Interviewer: The target is the DNA/RNA-binding protein Alba from Nitrososphaerota: MILELNLSQKHLQSKETKSSKSPEERDVIFVGTKPIMTYVSATLTQLSTRPTVTIKARGKRITQAVDVSQMIVKRMDSVGYVISDVRISSDSLTSQDGKQRNVSTMEIDISKE

The starting antibody Fv, numbered sequentially along each chain, is: VH: QVQLTESGPGLVAPSQSLSITCTVSGFSLSNNNMHWVRQPPGKGLEWLVVIHSDGEADYNSALKSRLSISKDNSKSQVFLKMNSLQTDDTAMYYCARDIYDGYWGQGTTLTVSS VL: DIELTQSPATLSVTPGDSVSLSCRASQSIEMFLHWYQQKSHESPRLLIKYAKFRLSGIPSRFSGSGSGTDFTLSINSVETEDFGMYFCQQDDSPPLTFGGGTKLEIK

Here is the predicted structure of the unmutated complex.
Amino acid sequence: MILELNLSQKHLQSKETKSSKSPEERDVIFVGTKPIMTYVSATLTQLSTRPTVTIKARGKRITQAVDVSQMIVKRMDSVGYVISDVRISSDSLTSQDGKQRNVSTMEIDISKE
Amino acid sequence: QVQLTESGPGLVAPSQSLSITCTVSGFSLSNNNMHWVRQPPGKGLEWLVVIHSDGEADYNSALKSRLSISKDNSKSQVFLKMNSLQTDDTAMYYCARDIYDGYWGQGTTLTVSS
Amino acid sequence: DIELTQSPATLSVTPGDSVSLSCRASQSIEMFLHWYQQKSHESPRLLIKYAKFRLSGIPSRFSGSGSGTDFTLSINSVETEDFGMYFCQQDDSPPLTFGGGTKLEIK
């Protein structure tokens, strides 16, 4: 665990996550290109004050969102947290070249049973 | 059910080496990190080393020159070796899974004495 | 290395008293602080992980608070089974370190 997931990166991850969020989205974690432990630490932090935290991702980041959710459940099942809902959808986006492209999205809720 | 059991020599002379084994059941070493922690009699806990699920290890830097860890996933065993033992290495030695999961073995006592 | 300083070293109380045990870290460890109980001749038992999250099966009289550098384990209405040693432990930065412990003993 410790060597595979550098604890020093958890400190940097928390700082970066805070700077990217609005107050209305404090219980939503958008998975992007940062190290996976950034999202794990942010999720644990939000779970300390929120009954449910949602992990959201699009496209190729969906795999990482699943990975984050599984790492959280492994750490927190002894406390009683589970994946309580999974929602998938397809969004239509207009890219820079003006073309419509469909992008898969996933939302994963983590809450206490 | 998760079980961890340490086994070791019990009594060892100074300057000799310690070899202790943690045998586990109920989970896979390929999916879990394993730690060694020691506790001198009447004293606190000292973290020694972790071996990760992928076989990489991190050592407590104060003891790194004397420690080595390895595992055999197929036998569900983790091995700790400590060289150049001194009397202040006398302690209870525990193995633990992932440490934050709360699964610890019962411990094995090492006494370093002439 | 991150040093964890526990205070007091010993708490002498009567069953039914409420107590607070302190753990201070030498630098911010955010919420990466865990609490263990250790009774005589037993291995440590994890009570609370990530400062505030009580494990399933741990009595509700145990609670944790704090973040950053100052952390508290509270026991409301101590029971006779609660006497023993209490350790804090951090996994924010390697090496993992433990506090020196607080002994909770019967007055």

Designer: All the structures and binding effects we discuss are computed predictions, not laboratory measurements.

Interviewer: With H: marking the heavy chain and L: the light, does the L:F53W mutant retain, exceed or fall short of the starting design's binding?

Designer: It is predicted to fall far short. L:Phe53, in CDR-L2, lies against a largely hydrophobic target patch of Leu47, Ser48, Met76, Val79 and Tyr81. With the larger tryptophan, no reliable binding arrangement emerges, suggesting that being aromatic is not enough here.

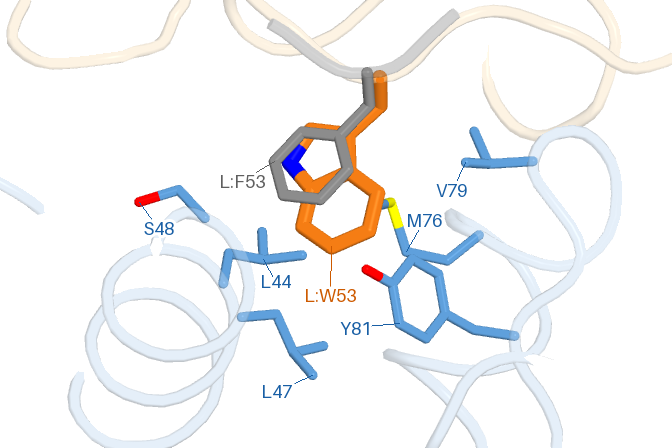
L:F53W overlaid on the earlier pose, with the old side chain gray, the new one orange, and target residues including Leu47, Met76 and Tyr81 blue. Dashes in these pictures mark polar contacts in a single prediction; the description keeps to bonds found in a majority of the models.

Interviewer: Were the binder to carry L:Y50T and L:S93V, how would it fare?

Designer: Likely far worse than the start. L:Tyr50 rests against target Leu44, Arg75 and Met76 and hydrogen-bonds to Arg75, while L:Ser93 in CDR-L3 only grazes target Leu7. The mutant cannot be placed with confidence. Losing the tyrosine ring is the likelier cause, though the mutations are not separated.

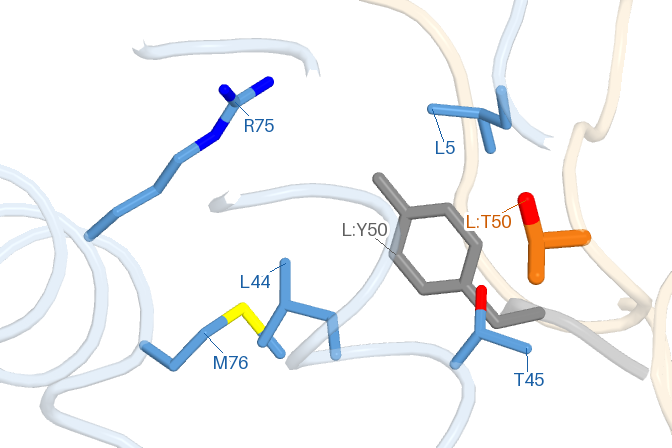
L:Y50T with target Leu44, Arg75 and Met76.

Interviewer: Is binding diminished with L:F53W and L:D91E together?

Designer: Yes, predicted binding is weaker than the start's. L:Asp91 in CDR-L3 originally just brushes target Leu7, and L:Phe53 covers the hydrophobic patch. With no dependable model of this complex, I cannot say what either replacement touches.

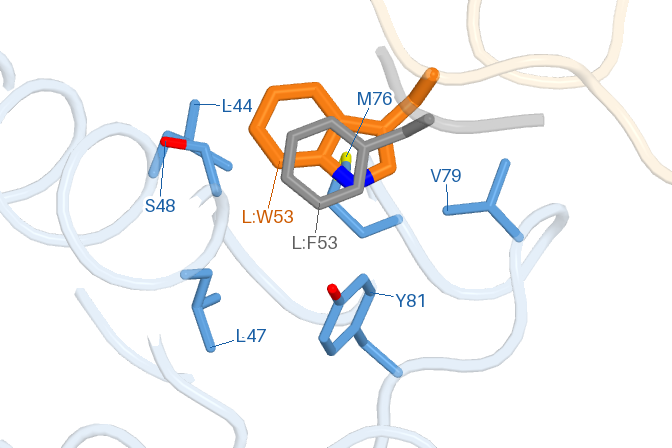
L:F53W with target Leu47, Met76, Val79 and Tyr81.

Interviewer: Does H:D54G with L:D91E match, exceed or fall short of the start?

Designer: It exceeds it in predicted binding and becomes the best design so far. Neither aspartate nor glycine at H:54, in CDR-H2, keeps a steady target contact. The longer L:Glu91 reaches target Met1, and the binder shifts, so that L:Glu30 hydrogen-bonds to target Ser41 and L:Phe32 settles against that serine. The new seating may explain the gain, but neither mutation can take sole credit.

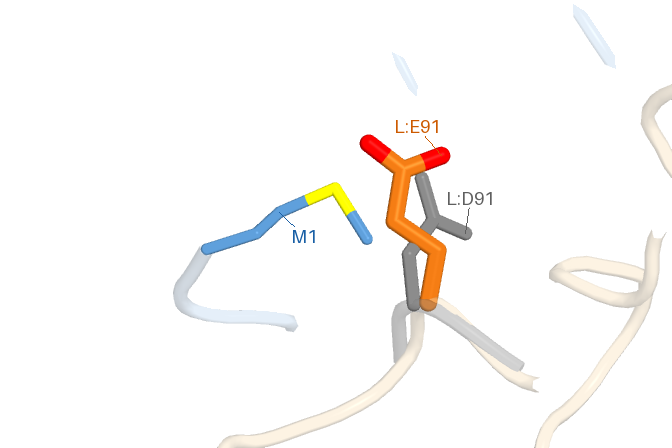
L:D91E beside target Met1, with the old binder overlaid on the new pose.

Interviewer: How would that design fare with L:Y50H and L:F53L added?

Designer: Likely far worse. L:Tyr50 and L:Phe53 together cover the target surface around Leu44, Leu47 and Met76. Histidine is smaller and more polar than tyrosine, and leucine lacks a flat ring. Poorer coverage may be why no convincing pose appears.

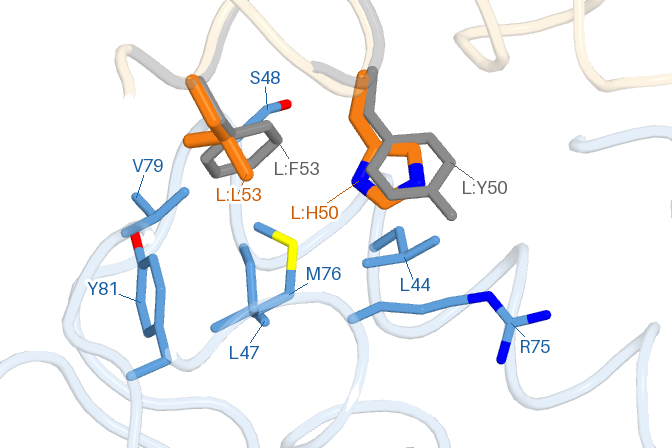
L:Y50H and L:F53L overlaid on the earlier pose, with target Leu44, Arg75, Met76 and Tyr81.

Interviewer: Do L:E30D, L:Y50W and L:L55Y diminish binding?

Designer: Yes, sharply, in the prediction. In the best design so far, L:Glu30 bonds to target Ser41, L:Tyr50 both packs and bonds at target Arg75, and L:Leu55 skims target Ser78. The mutant's placement is uncertain. Bulkier rings might disturb the fit of CDR-L2, but no single mutation can be blamed.

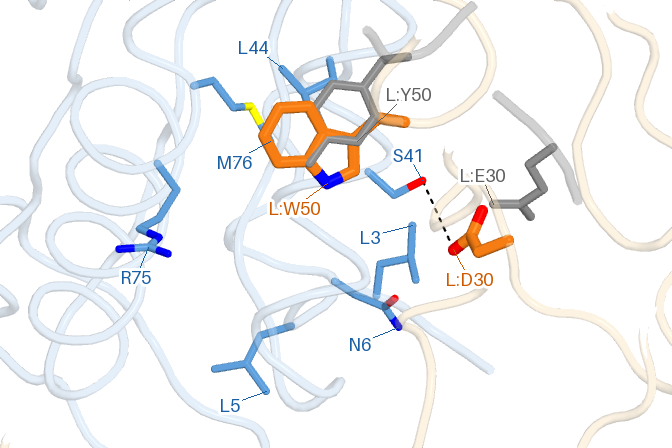
L:Y50W and L:E30D with target Ser41, Leu44, Arg75 and Met76.

Interviewer: With H:Y100R and L:F32L, does binding hold, rise or fall?

Designer: It is predicted to fall steeply. H:Tyr100 in CDR-H3 leans on target Arg75, and L:Phe32 in CDR-L1 on target Met1 and Ser41. The mutant loses both rings and has no trustworthy pose. An arginine near target Arg75 could also bring charge repulsion.

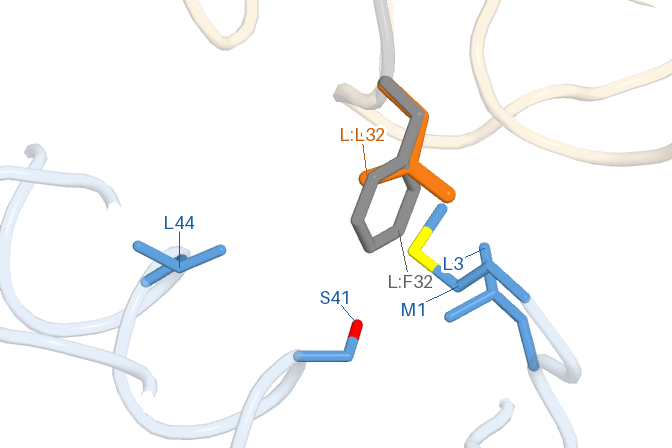
L:F32L overlaid on the earlier pose, with target Met1, Leu3, Ser41 and Leu44.

Interviewer: Suppose the binder carries L:F32M and L:F53L. How does it fare?

Designer: Likely far worse than the best design so far. Flexible, nonaromatic side chains replace the rings facing target Ser41 and the Met76 patch, and the complex is no longer modelled reliably. I infer that hydrophobicity alone is insufficient at one or both positions.

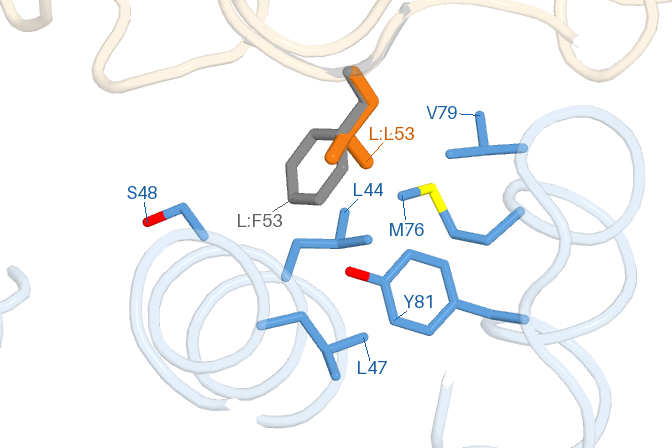
L:F53L overlaid on the earlier pose, with target Leu47, Met76 and Val79.

Interviewer: Is binding diminished in the mutant with L:E30D and L:M31L?

Designer: No, it is predicted to be enhanced, and both CDR-L1 mutations carry forward. The shorter L:Asp30 keeps the hydrogen bond to target Ser41. L:Leu31 retains methionine's packing against target Leu44 and Thr45, though not against Ser41. Less flexible side chains may cost less to hold in place, but the contacts alone don't explain the gain.

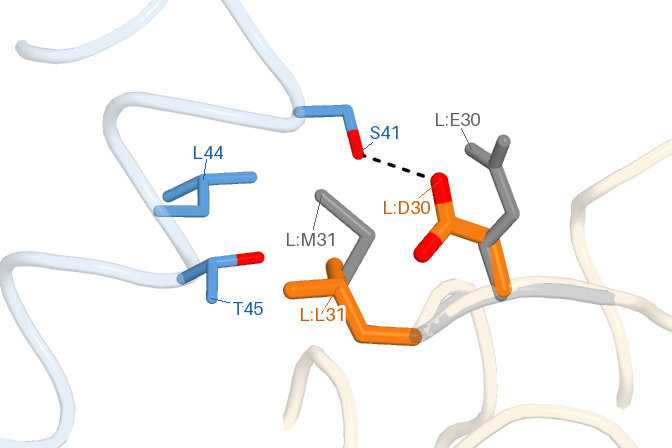
L:M31L and L:E30D with target Ser41, Leu44 and Thr45, the old binder overlaid on the new pose.

Interviewer: Does L:F53V with the reversion L:E91D equal, beat or trail that design?

Designer: It trails far behind in predicted binding, with no clear pose. L:Glu91 has no steady target contact by now, whereas L:Phe53 spans target Leu44, Leu47, Ser48, Met76, Val79 and Tyr81. Valine probably cannot cover that surface, although the reversion may contribute.

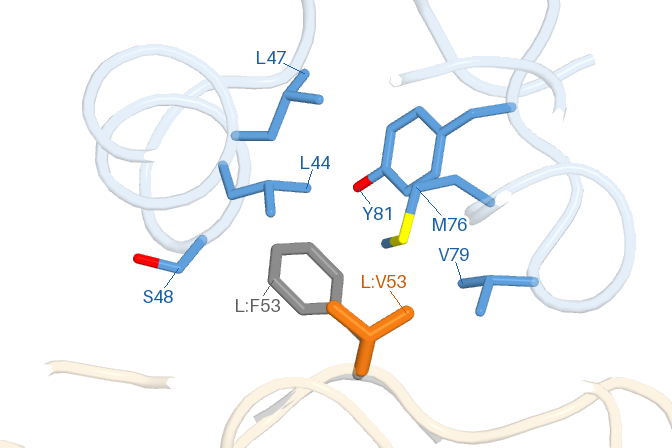
L:F53V overlaid on the earlier pose, with target Leu44, Leu47, Met76 and Tyr81.

Interviewer: What would you expect from H:D98P with L:K49L?

Designer: Likely far weaker binding. H:Asp98 in CDR-H3 forms a salt bridge with target Lys74. The framework residue L:Lys49 hydrogen-bonds to target Ser78 and the Arg75 backbone, and touches Met76 and Val79. Proline and leucine side chains cannot supply those polar interactions, which may be why the mutant lacks a credible placement.

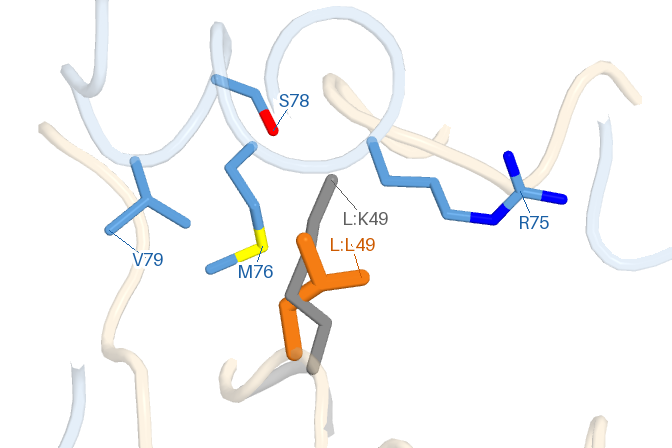
L:K49L overlaid on the earlier pose, with target Arg75, Met76, Ser78 and Val79.

Interviewer: Does L:S56I diminish binding?

Designer: No, computed binding improves, making this the best design so far. L:Ser56 in CDR-L2 bonds to the backbone of target Ser78 through both its backbone and its hydroxyl. Isoleucine keeps the backbone bond and trades the other for packing against target Ser78 and Val79. The binder shifts, and L:Leu55 also closes on Ser78. This edge of the site seems to reward nonpolar contact.

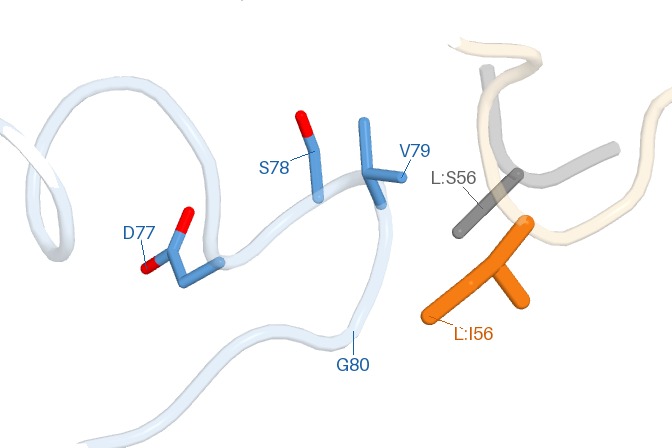
L:S56I with target Asp77, Ser78, Val79 and Gly80.

Interviewer: Does adding L:F53W and L:D92K retain, raise or lower binding?

Designer: Predicted binding is about the same, so neither is kept. L:Trp53 covers the same patch as phenylalanine and adds a hydrogen bond to target Tyr81, while L:Lys92 in CDR-L3 loses aspartate's salt bridge to target Lys10. The pose moves: H:Tyr100 gains contact with target Lys74 and L:Phe32 with target Leu44, but L:Leu55 and L:Ile56 let go of target Ser78. Gains and losses may cancel.

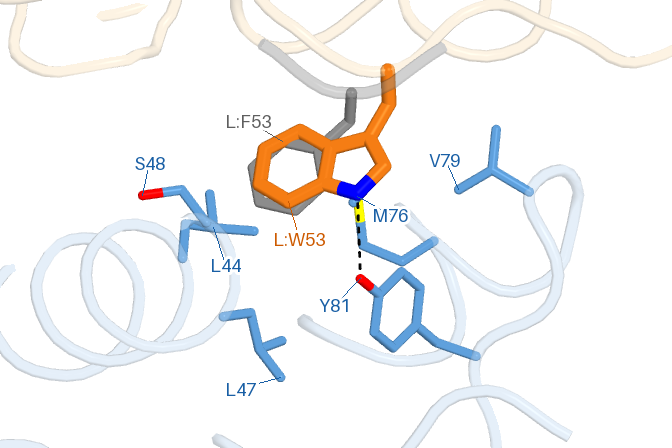
L:F53W with target Leu47, Ser48, Met76 and Tyr81.

Interviewer: Were the binder to carry H:D98E, L:K49N and L:D92F, how would it compare?

Designer: Likely better, and all three join the best design so far. H:Glu98 preserves the salt bridge to target Lys74. L:Asn49 keeps the bond to the target's Arg75 backbone but gives up Ser78 and Val79. L:Phe92 loses the salt bridge to target Lys10 and only brushes that residue and Asn6. These contacts do not account for the improvement.

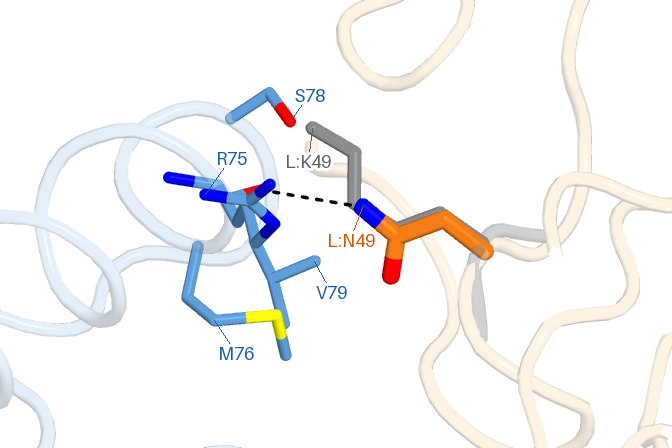
L:K49N with target Arg75, Met76, Ser78 and Val79.

Interviewer: Is binding diminished by L:Y50N with L:F53Y?

Designer: Yes, the predicted loss is large, and the pose becomes uncertain. Asparagine probably cannot replace the ring of L:Tyr50 against target Leu44, Arg75 and Met76, while L:Tyr53 brings a hydroxyl to a mostly nonpolar patch. Either could be responsible.

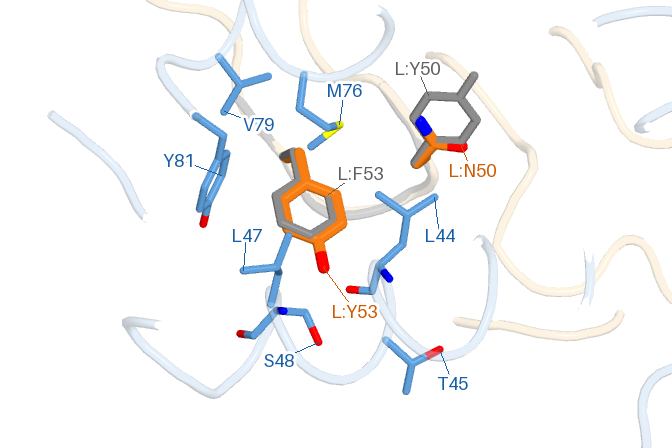
L:F53Y and L:Y50N overlaid on the earlier pose, with target Leu44, Leu47, Met76 and Tyr81.

Interviewer: Does L:F53W alone match, exceed or fall short of the best design so far?

Designer: It falls far short in predicted binding. Yet tryptophan keeps phenylalanine's contacts and hydrogen-bonds to target Tyr81. L:Leu31 loses its contact with target Thr45, which hardly explains so large a drop. An extra hydrogen bond need not make a better design.

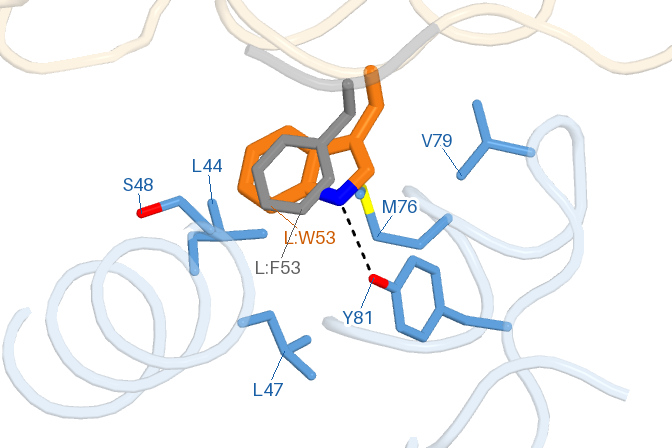
L:F53W with target Leu47, Met76, Val79 and Tyr81.

Interviewer: How would the binder fare with L:Y50D and L:R54K?

Designer: Likely far worse, and no reliable complex emerges. L:Arg54 only grazes target Val79, so suspicion falls on losing L:Tyr50. Aspartate might seem a partner for target Arg75, but it removes the ring and would put a charge beside target Leu44 and Met76.

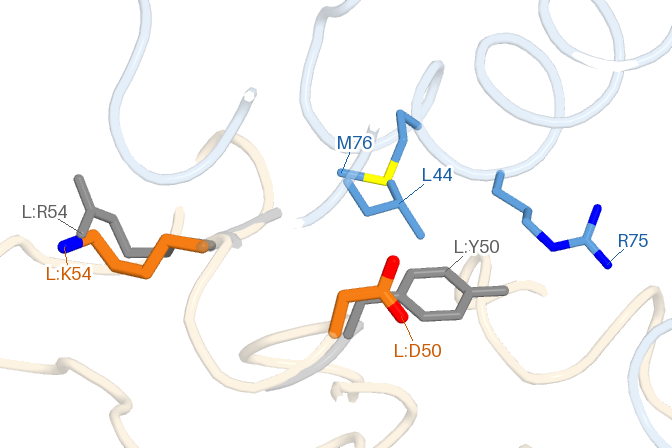
L:Y50D and L:R54K overlaid on the earlier pose, with target Leu44, Arg75 and Met76.

Interviewer: Which design is best overall?

Designer: The one carrying H:D54G, H:D98E, L:E30D, L:M31L, L:K49N, L:S56I, L:D91E and L:D92F. It is predicted to bind far better than the start, with a confidently modelled interface. Its sequence is: VH: QVQLTESGPGLVAPSQSLSITCTVSGFSLSNNNMHWVRQPPGKGLEWLVVIHSGGEADYNSALKSRLSISKDNSKSQVFLKMNSLQTDDTAMYYCAREIYDGYWGQGTTLTVSS VL: DIELTQSPATLSVTPGDSVSLSCRASQSIDLFLHWYQQKSHESPRLLINYAKFRLIGIPSRFSGSGSGTDFTLSINSVETEDFGMYFCQQEFSPPLTFGGGTKLEIK

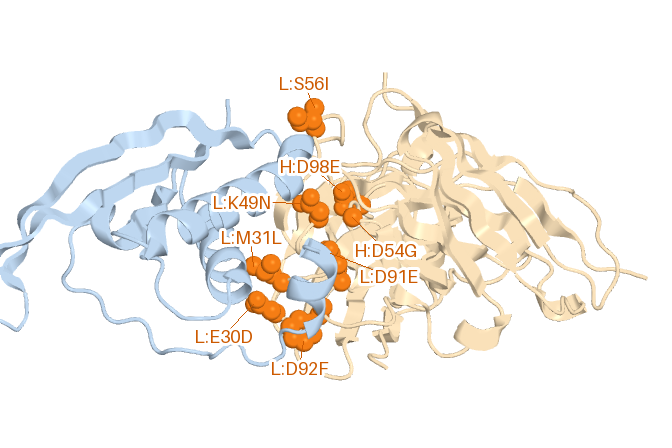
The whole final complex, with the target pale blue, the binder pale orange, and side chains that differ from the start as orange spheres.

Interviewer: What does this target want from a binder?

Designer: The predictions favor an aromatic core in CDR-L2: L:Phe53 on the target's Leu47, Met76, Val79 and Tyr81 patch, and L:Tyr50 against Leu44, Arg75 and Met76. Around it, they favor nonpolar side chains, with L:Ile56 at target Ser78 and Val79 the only gain traced to a single mutation. L:Leu31 covers target Leu44 and Thr45, while the rings of L:Phe32 and H:Tyr100 meet target Ser41 and Arg75 respectively.

The favored designs also keep an acid at H:98 for target Lys74, a hydrogen-bond donor at L:49 for the target's Arg75 backbone, and a partner at L:30 for target Ser41. Side-chain length can vary at these positions.

The predictions argue against stripping those polar groups or replacing the central rings. Every mutant altering L:Tyr50 fares far worse, though always alongside other mutations. No replacement of L:Phe53 comes out ahead, and even tryptophan at best draws level, in one combination.